# Substitutions in a minibinder for an MmyB-like ligand binding domain

The target is an MmyB-like transcription regulator ligand binding domain-containing protein from Rathayibacter.

Target sequence: MDDGPDVPREQGRPLPAPRTEQSAVLLDRHLRVLSATPLAQALSPHFREGADLARSTFLDVLDLQDLPCWRDAAEQVTALLSASLDRHHGDREFRSIVGDLSVSSPAFAAAWARDAPVRGSGSVRFLGTAVGTVPLDYRLARPPHDDERTLLLFEPADAAARRALERLAVTVREPPRSA

Starting binder: SGMSKKDRRFWYQAKLDHYIKNLPITKRLTKIEEKNGSPETAKELKDEVPVIKKNIKILKKLLAQ

A model of the two together, with the target as the first chain:
Amino acid sequence: MDDGPDVPREQGRPLPAPRTEQSAVLLDRHLRVLSATPLAQALSPHFREGADLARSTFLDVLDLQDLPCWRDAAEQVTALLSASLDRHHGDREFRSIVGDLSVSSPAFAAAWARDAPVRGSGSVRFLGTAVGTVPLDYRLARPPHDDERTLLLFEPADAAARRALERLAVTVREPPRSA
Amino acid sequence: SGMSKKDRRFWYQAKLDHYIKNLPITKRLTKIEEKNGSPETAKELKDEVPVIKKNIKILKKLLAQ
């Protein structure tokens, strides 16, 4: 089982807010978003429920503004897809997904050929959120006895990211009125 | 081939909805930070407004094709 991250012990504050304010995404074997916390959905349209994360990662031209951060995410998405294919090689849908992406995305074809292993954690910067750029660290977890699903968890990379994420969380609970 | 027109339009619409929802939020947060908060944060949020507006315009053009 994956170990949970070390939570910073003391920041001179009361106990943290309930877990329902965390950024979490649950993915099926094809990396489709089965569910995502409201905060995760506020971070990125990639995490809209029902979204096809594999396709959206490689076809979203607007996210290429921070190419090194996107490249790390794209490599991990590719690795996750490859690992899922290996566990489910009788599932013909993977041929369609890989074939479509290989034809439409040279970046996907290159990442697929690299065949990098899945990494359990990394970093990502969410551009264009309602509070600007939010740099987060992610972790991957697999529920016990579940070879299909992946849980993607995000935590703030630093104190500024934590404050930005808290501002974003407030907007999810109490969105501003349009006027 | 590669990626269907339906998949691309779904994605562009999702991003458009995201930015349309964010625009008034970013504007309000800018005003809050200008009045009661950090000048640096207020400037960062204020500078995001034209970026969000530009992205909305681009996505509307892509969806109109």

All structures and binding outcomes here are predicted by computation rather than measured.

## p.Leu29Ala

This mutant is predicted to bind far worse and is set aside. Leu29, in the binder's first helix, rests against target Thr171. With alanine, no reliable binding position emerges, suggesting that the longer hydrophobic side chain helps seat the helix.

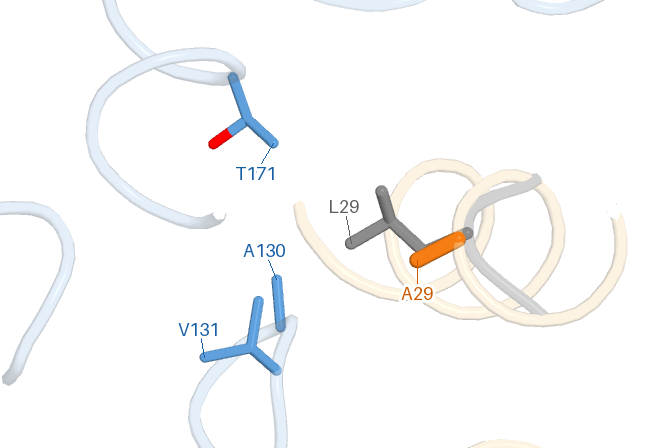
p.Leu29Ala is overlaid on the earlier pose, with the old side chain gray, the new one orange and target Ala130, Val131 and Thr171 blue. Each close-up shows one of several predicted models, with close polar atoms joined by dashes; the description keeps to bonds found in a majority of the models.

## p.Thr41Lys

Predicted binding is greatly reduced, so the starting design stays. Thr41, in the binder's second helix, only grazes target Arg167, and the lysine mutant cannot be placed with confidence. A long, positive side chain beside arginine may bring repulsion or crowding.

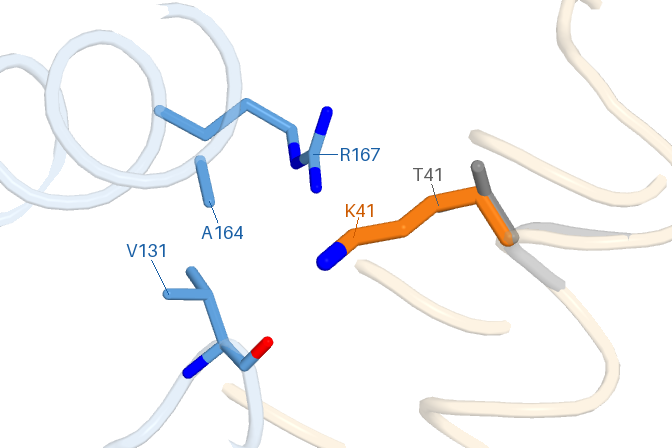
p.Thr41Lys is overlaid on the earlier pose near target Val131, Ala164 and Arg167.

## p.Asn22Tyr

The substitution is computed to be highly unfavorable and is dropped. Binder Asn22, in the first helix, hydrogen-bonds to the backbone of target Gly128 and lies against Ala130. Tyrosine leaves the pose uncertain, perhaps because its ring cannot fit where the small amide meets the loop.

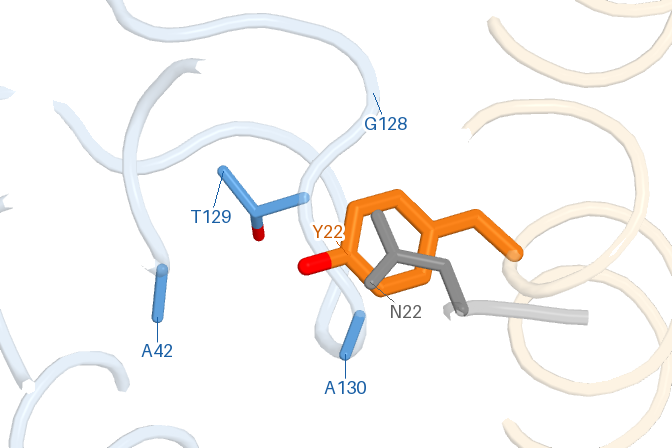
p.Asn22Tyr is shown with target Ala42, Gly128, Thr129 and Ala130.

## p.Phe10Tyr

Predicted binding is improved, and this mutant becomes the best design so far. Neither ring at this first-helix position touches the target consistently, although binder Thr41 now meets target Arg167. The contacts do not clearly explain the benefit of the added hydroxyl.

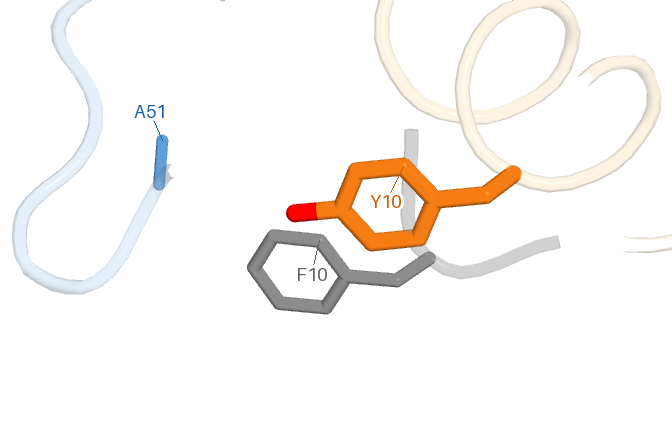
p.Phe10Tyr is shown near target Ala51.

## p.Lys15Tyr

This mutant is predicted to bind better and is carried forward with Tyr10. In the first helix, Lys15 forms a salt bridge with target Asp60. Tyrosine instead nestles among target Pro45, His46, Leu59, Val61 and Pro68, and hydrogen-bonds to His46. Covering this largely nonpolar patch seems to outweigh losing both that salt bridge and another between binder Asp7 and target Arg55.

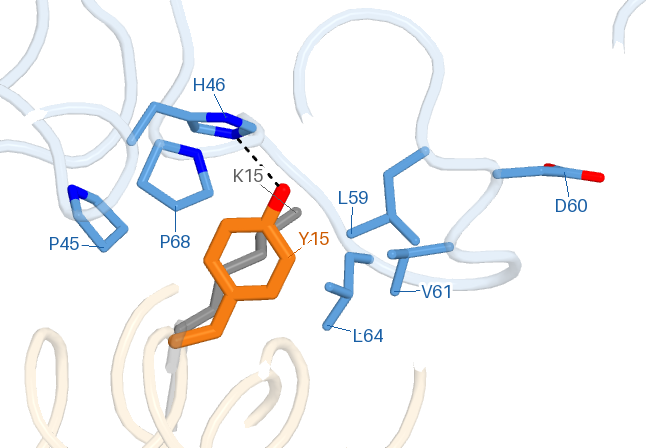
p.Lys15Tyr is shown with target Pro45, His46, Leu59, Asp60, Val61 and Pro68.

## p.Asp17Glu/p.Ile25Ser/p.Thr41Glu

The combination is computed to be strongly unfavorable and is discarded. Binder Glu17 turns a marginal contact with target Arg48 into a salt bridge, while Glu41 finds no stable partner. Binder Ser25 hydrogen-bonds to the backbone of target Ala130 but loses isoleucine's contact with Thr171. Lost hydrophobic packing may contribute, though the three effects cannot be separated.

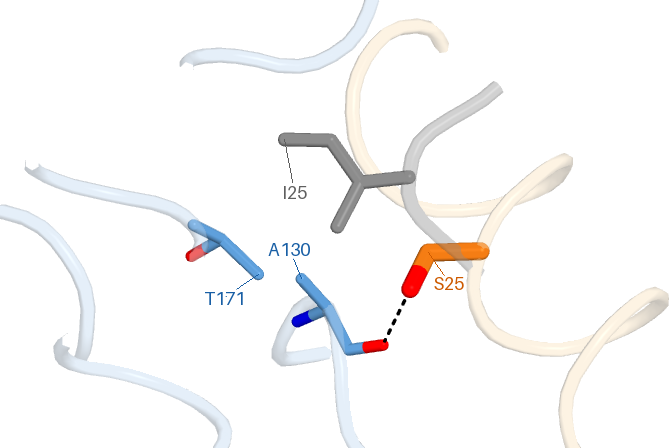
p.Ile25Ser is shown with target Ala130 and Thr171.

## p.Tyr15Met/p.Arg28Glu/p.Glu33Tyr

Predicted binding is sharply reduced, and none of these is kept. Binder Met15 touches target Leu64, giving up tyrosine's broad packing and its hydrogen bond to His46. Binder Glu28 and Tyr33 replace glancing contacts with firmer ones, to target Pro176 and Arg167 respectively. Losing the ring at position 15 is a plausible cost, but it is not tested alone.

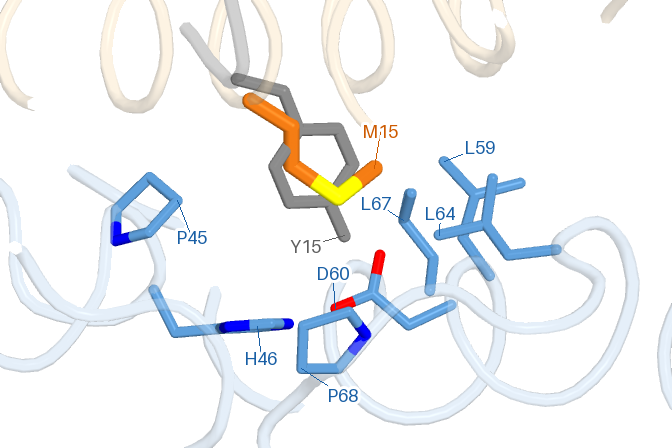
p.Tyr15Met is shown with target Pro45, His46, Leu59, Leu64 and Pro68.

## p.Glu33Tyr

Alone, this first-helix substitution is predicted to bind worse and is not adopted. Tyrosine lies against target Arg167, which glutamate only brushes, but removes a potentially helpful opposite charge. Elsewhere, binder Tyr15 and Tyr19 lose target Pro68, and binder His18 loses its hydrogen bond to the target's Gly128 backbone. The previous mutant's larger decline suggests that its other substitutions add a cost.

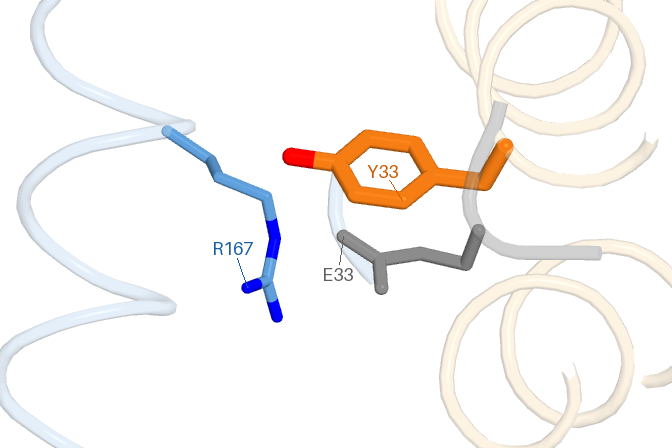
p.Glu33Tyr is shown beside target Arg167.

## p.Asn22His

This mutant is predicted to bind much worse, so Asn22 remains. Histidine touches target Ala42 and Ala130, but the hydrogen bonds from binder positions 22 and 18 to the target's Gly128 backbone both disappear. Together with the tyrosine result, this suggests that the site needs asparagine's compact shape as well as its polarity.

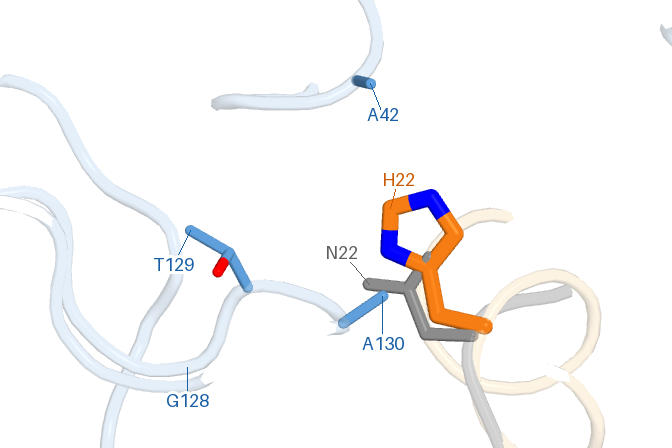
p.Asn22His is shown with target Ala42, Gly128, Thr129 and Ala130.

## p.His18Phe

Predicted binding is essentially unchanged, and the best design so far keeps histidine. Both rings at this first-helix position contact target Pro45 and Pro68. Phenylalanine gives up the hydrogen bond to Gly128 and spreads over target Ala42, Leu43 and Ser44, apparently an even trade.

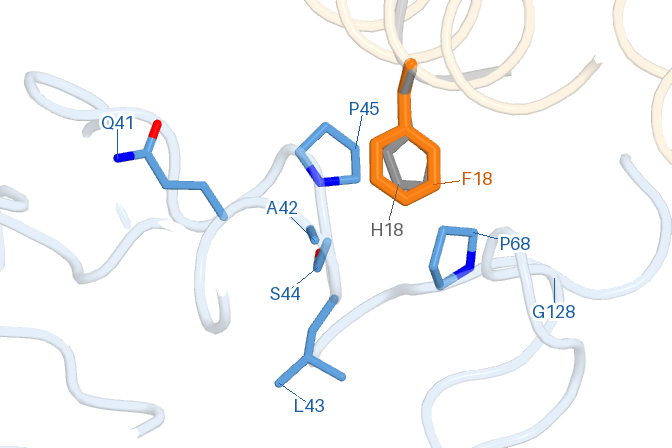
p.His18Phe is shown with target Ala42, Leu43, Ser44, Pro45, Pro68 and Gly128.

## p.Tyr10Phe/p.Tyr15Met/p.Ala42Val

These substitutions are computed to be very unfavorable together and are left behind. Binder position 10 only skims the target with either ring, and position 42, in the second helix, has no lasting contact before or after. Binder Met15 reaches target Pro45 and Leu62 but again loses His46. Removing both tyrosines that earlier improved the prediction probably explains much of the decline.

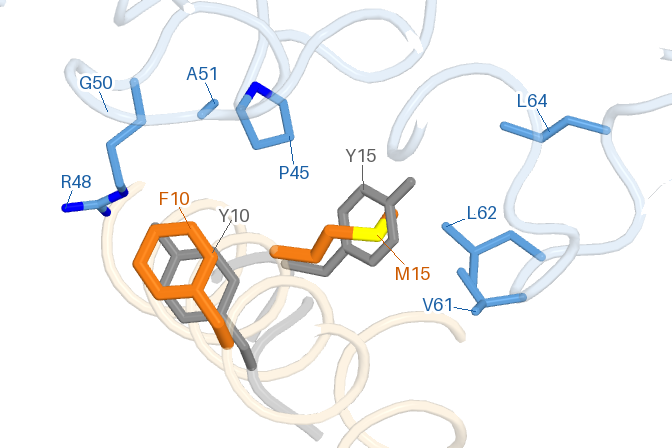
p.Tyr15Met and p.Tyr10Phe are shown with target Pro45, Arg48, Gly50, Ala51 and Leu62.

## p.Ile25Val/p.Leu45Tyr/p.Lys54Leu

The mutant is predicted to bind far worse and is not retained. Binder Val25 keeps target Ala130 and Thr171 and adds Pro176. In the second helix, Tyr45 meets target Val131 as leucine does, while Leu54 loses lysine's contact with target Gln65. Binder Tyr12 and Tyr19 also lose contacts, but these modest differences do not readily explain so large a drop.

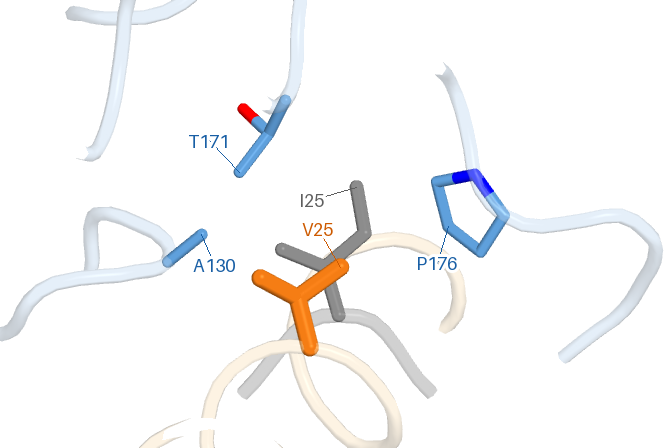
p.Ile25Val is shown with target Ala130, Thr171 and Pro176.

## p.Tyr12Arg/p.His18Phe/p.Ile52Leu

Predicted binding is improved, and all three join Tyr10 and Tyr15 in the best design so far. Binder Arg12 preserves the contact with target Val61, and Phe18 covers target Ala42 through Pro45 plus Thr129. In the second helix, Leu52 reaches target Gly128, whereas isoleucine has no regular partner. Binder Ile58 and Leu59 also meet target Leu62. Since p.His18Phe alone is neutral, the gain probably involves the other substitutions or their interplay.

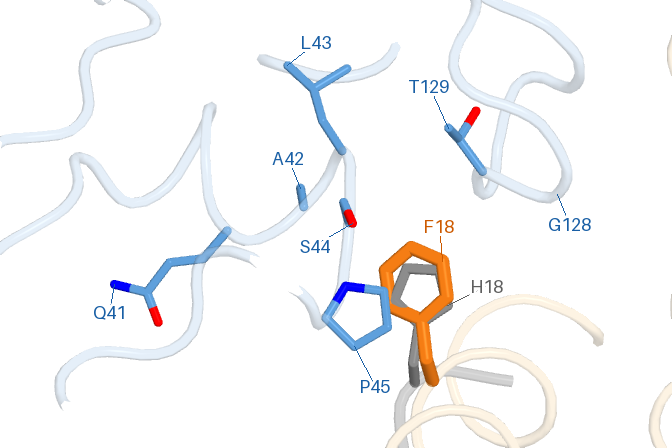
p.His18Phe is shown with target Ala42, Leu43, Ser44, Pro45, Gly128 and Thr129.

## p.Glu48Asn

Predicted binding stays about the same, so Glu48 is kept. Both side chains at this second-helix position touch target Gly132, and asparagine adds a hydrogen bond to the Thr129 backbone. That gain may be offset as binder Phe18 loses target Thr129 and binder Ile58 loses target Leu62.

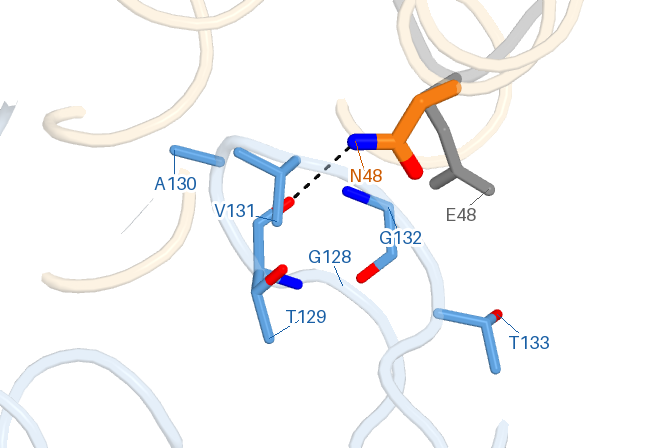
p.Glu48Asn is shown beside the target stretch from Gly128 to Thr133.

## p.Arg12Lys/p.Arg28Asp/p.Leu52Arg

This set is computed to be unfavorable and is not carried forward. Binder Lys12 makes only slight contact with target Val61, and position 28 stays without a steady partner. Binder Arg52 keeps leucine's contact with target Gly128 and hydrogen-bonds to the Gly128 and Thr129 backbones. Those bonds may not repay moving a charge out of water, though no single substitution can be blamed.

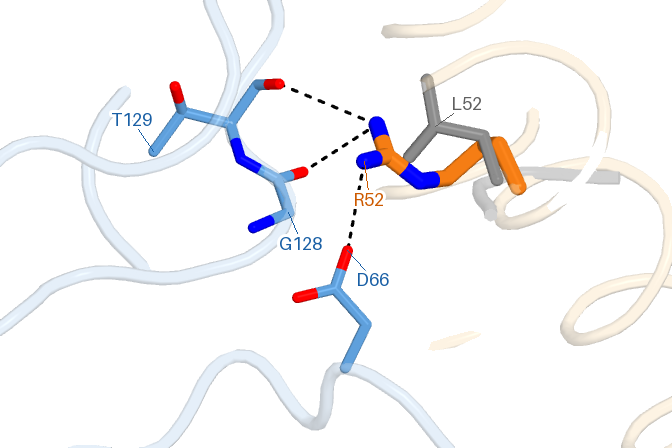
p.Leu52Arg is shown with target Asp66, Gly128 and Thr129.

## p.Phe18Tyr/p.Tyr19Arg/p.Leu29Arg

Predicted binding is greatly reduced, leaving the best design so far in place. Binder Tyr18 hydrogen-bonds to the backbones of target Ala42 and Leu43, which phenylalanine simply covers. Binder Arg19 trades contact with target Gly128 for a hydrogen bond to the Leu127 backbone. Binder Arg29 replaces leucine's light contacts with a positive charge near target Arg167. The pose shifts, and binder Trp11 loses target Pro45 and His46. Repulsion and disturbed packing may both contribute.

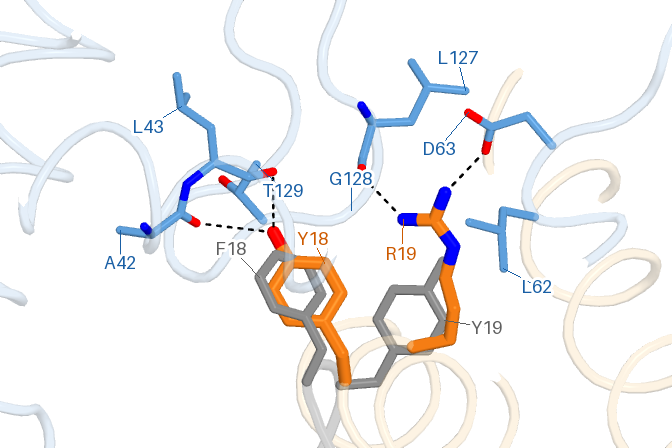
p.Phe18Tyr and p.Tyr19Arg are shown with target Ala42, Leu43, Leu127, Gly128 and Thr129.

## The final design and what the target wants

The overall best is p.Phe10Tyr/p.Tyr12Arg/p.Lys15Tyr/p.His18Phe/p.Ile52Leu. It is predicted to bind far better than the starting design, with a confidently modelled interface.

Final binder: SGMSKKDRRYWRQAYLDFYIKNLPITKRLTKIEEKNGSPETAKELKDEVPVLKKNIKILKKLLAQ

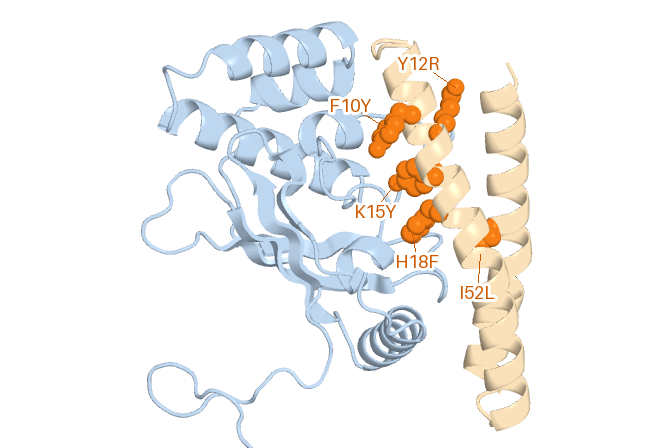
The final complex shows the target in pale blue, the binder in pale orange and the side chains that differ from the start as orange spheres.

The predictions favor aromatic side chains on the binder's first helix around target Pro45 and His46. Trp11, never varied, and Tyr15 cover this patch, with Tyr15 supplying a hydrogen bond too. Position 18 accepts histidine or phenylalanine. Tyrosine is preferred at position 10 and, in the final model, hydrogen-bonds to target Arg48.

Along the target's Gly128 to Gly132 loop, the models favor compact polar groups that reach the backbone: binder Asn22, and the untested Thr26. Hydrophobic binder residues flank them, with Ile25 and Leu29 near target Thr171, Leu45 against Val131 and Leu52 against Gly128. Of these, only Leu29 is tested alone. Binder position 48 tolerates glutamate or asparagine.

The predictions argue against rings at binder position 22, alanine at 29, tyrosine at 33 and positive charge near target Arg167. Methionine at binder position 15 also looks unpromising, though it appears only in combinations. Extra hydrogen bonds or salt bridges do not reliably improve predicted binding, especially when existing packing is lost.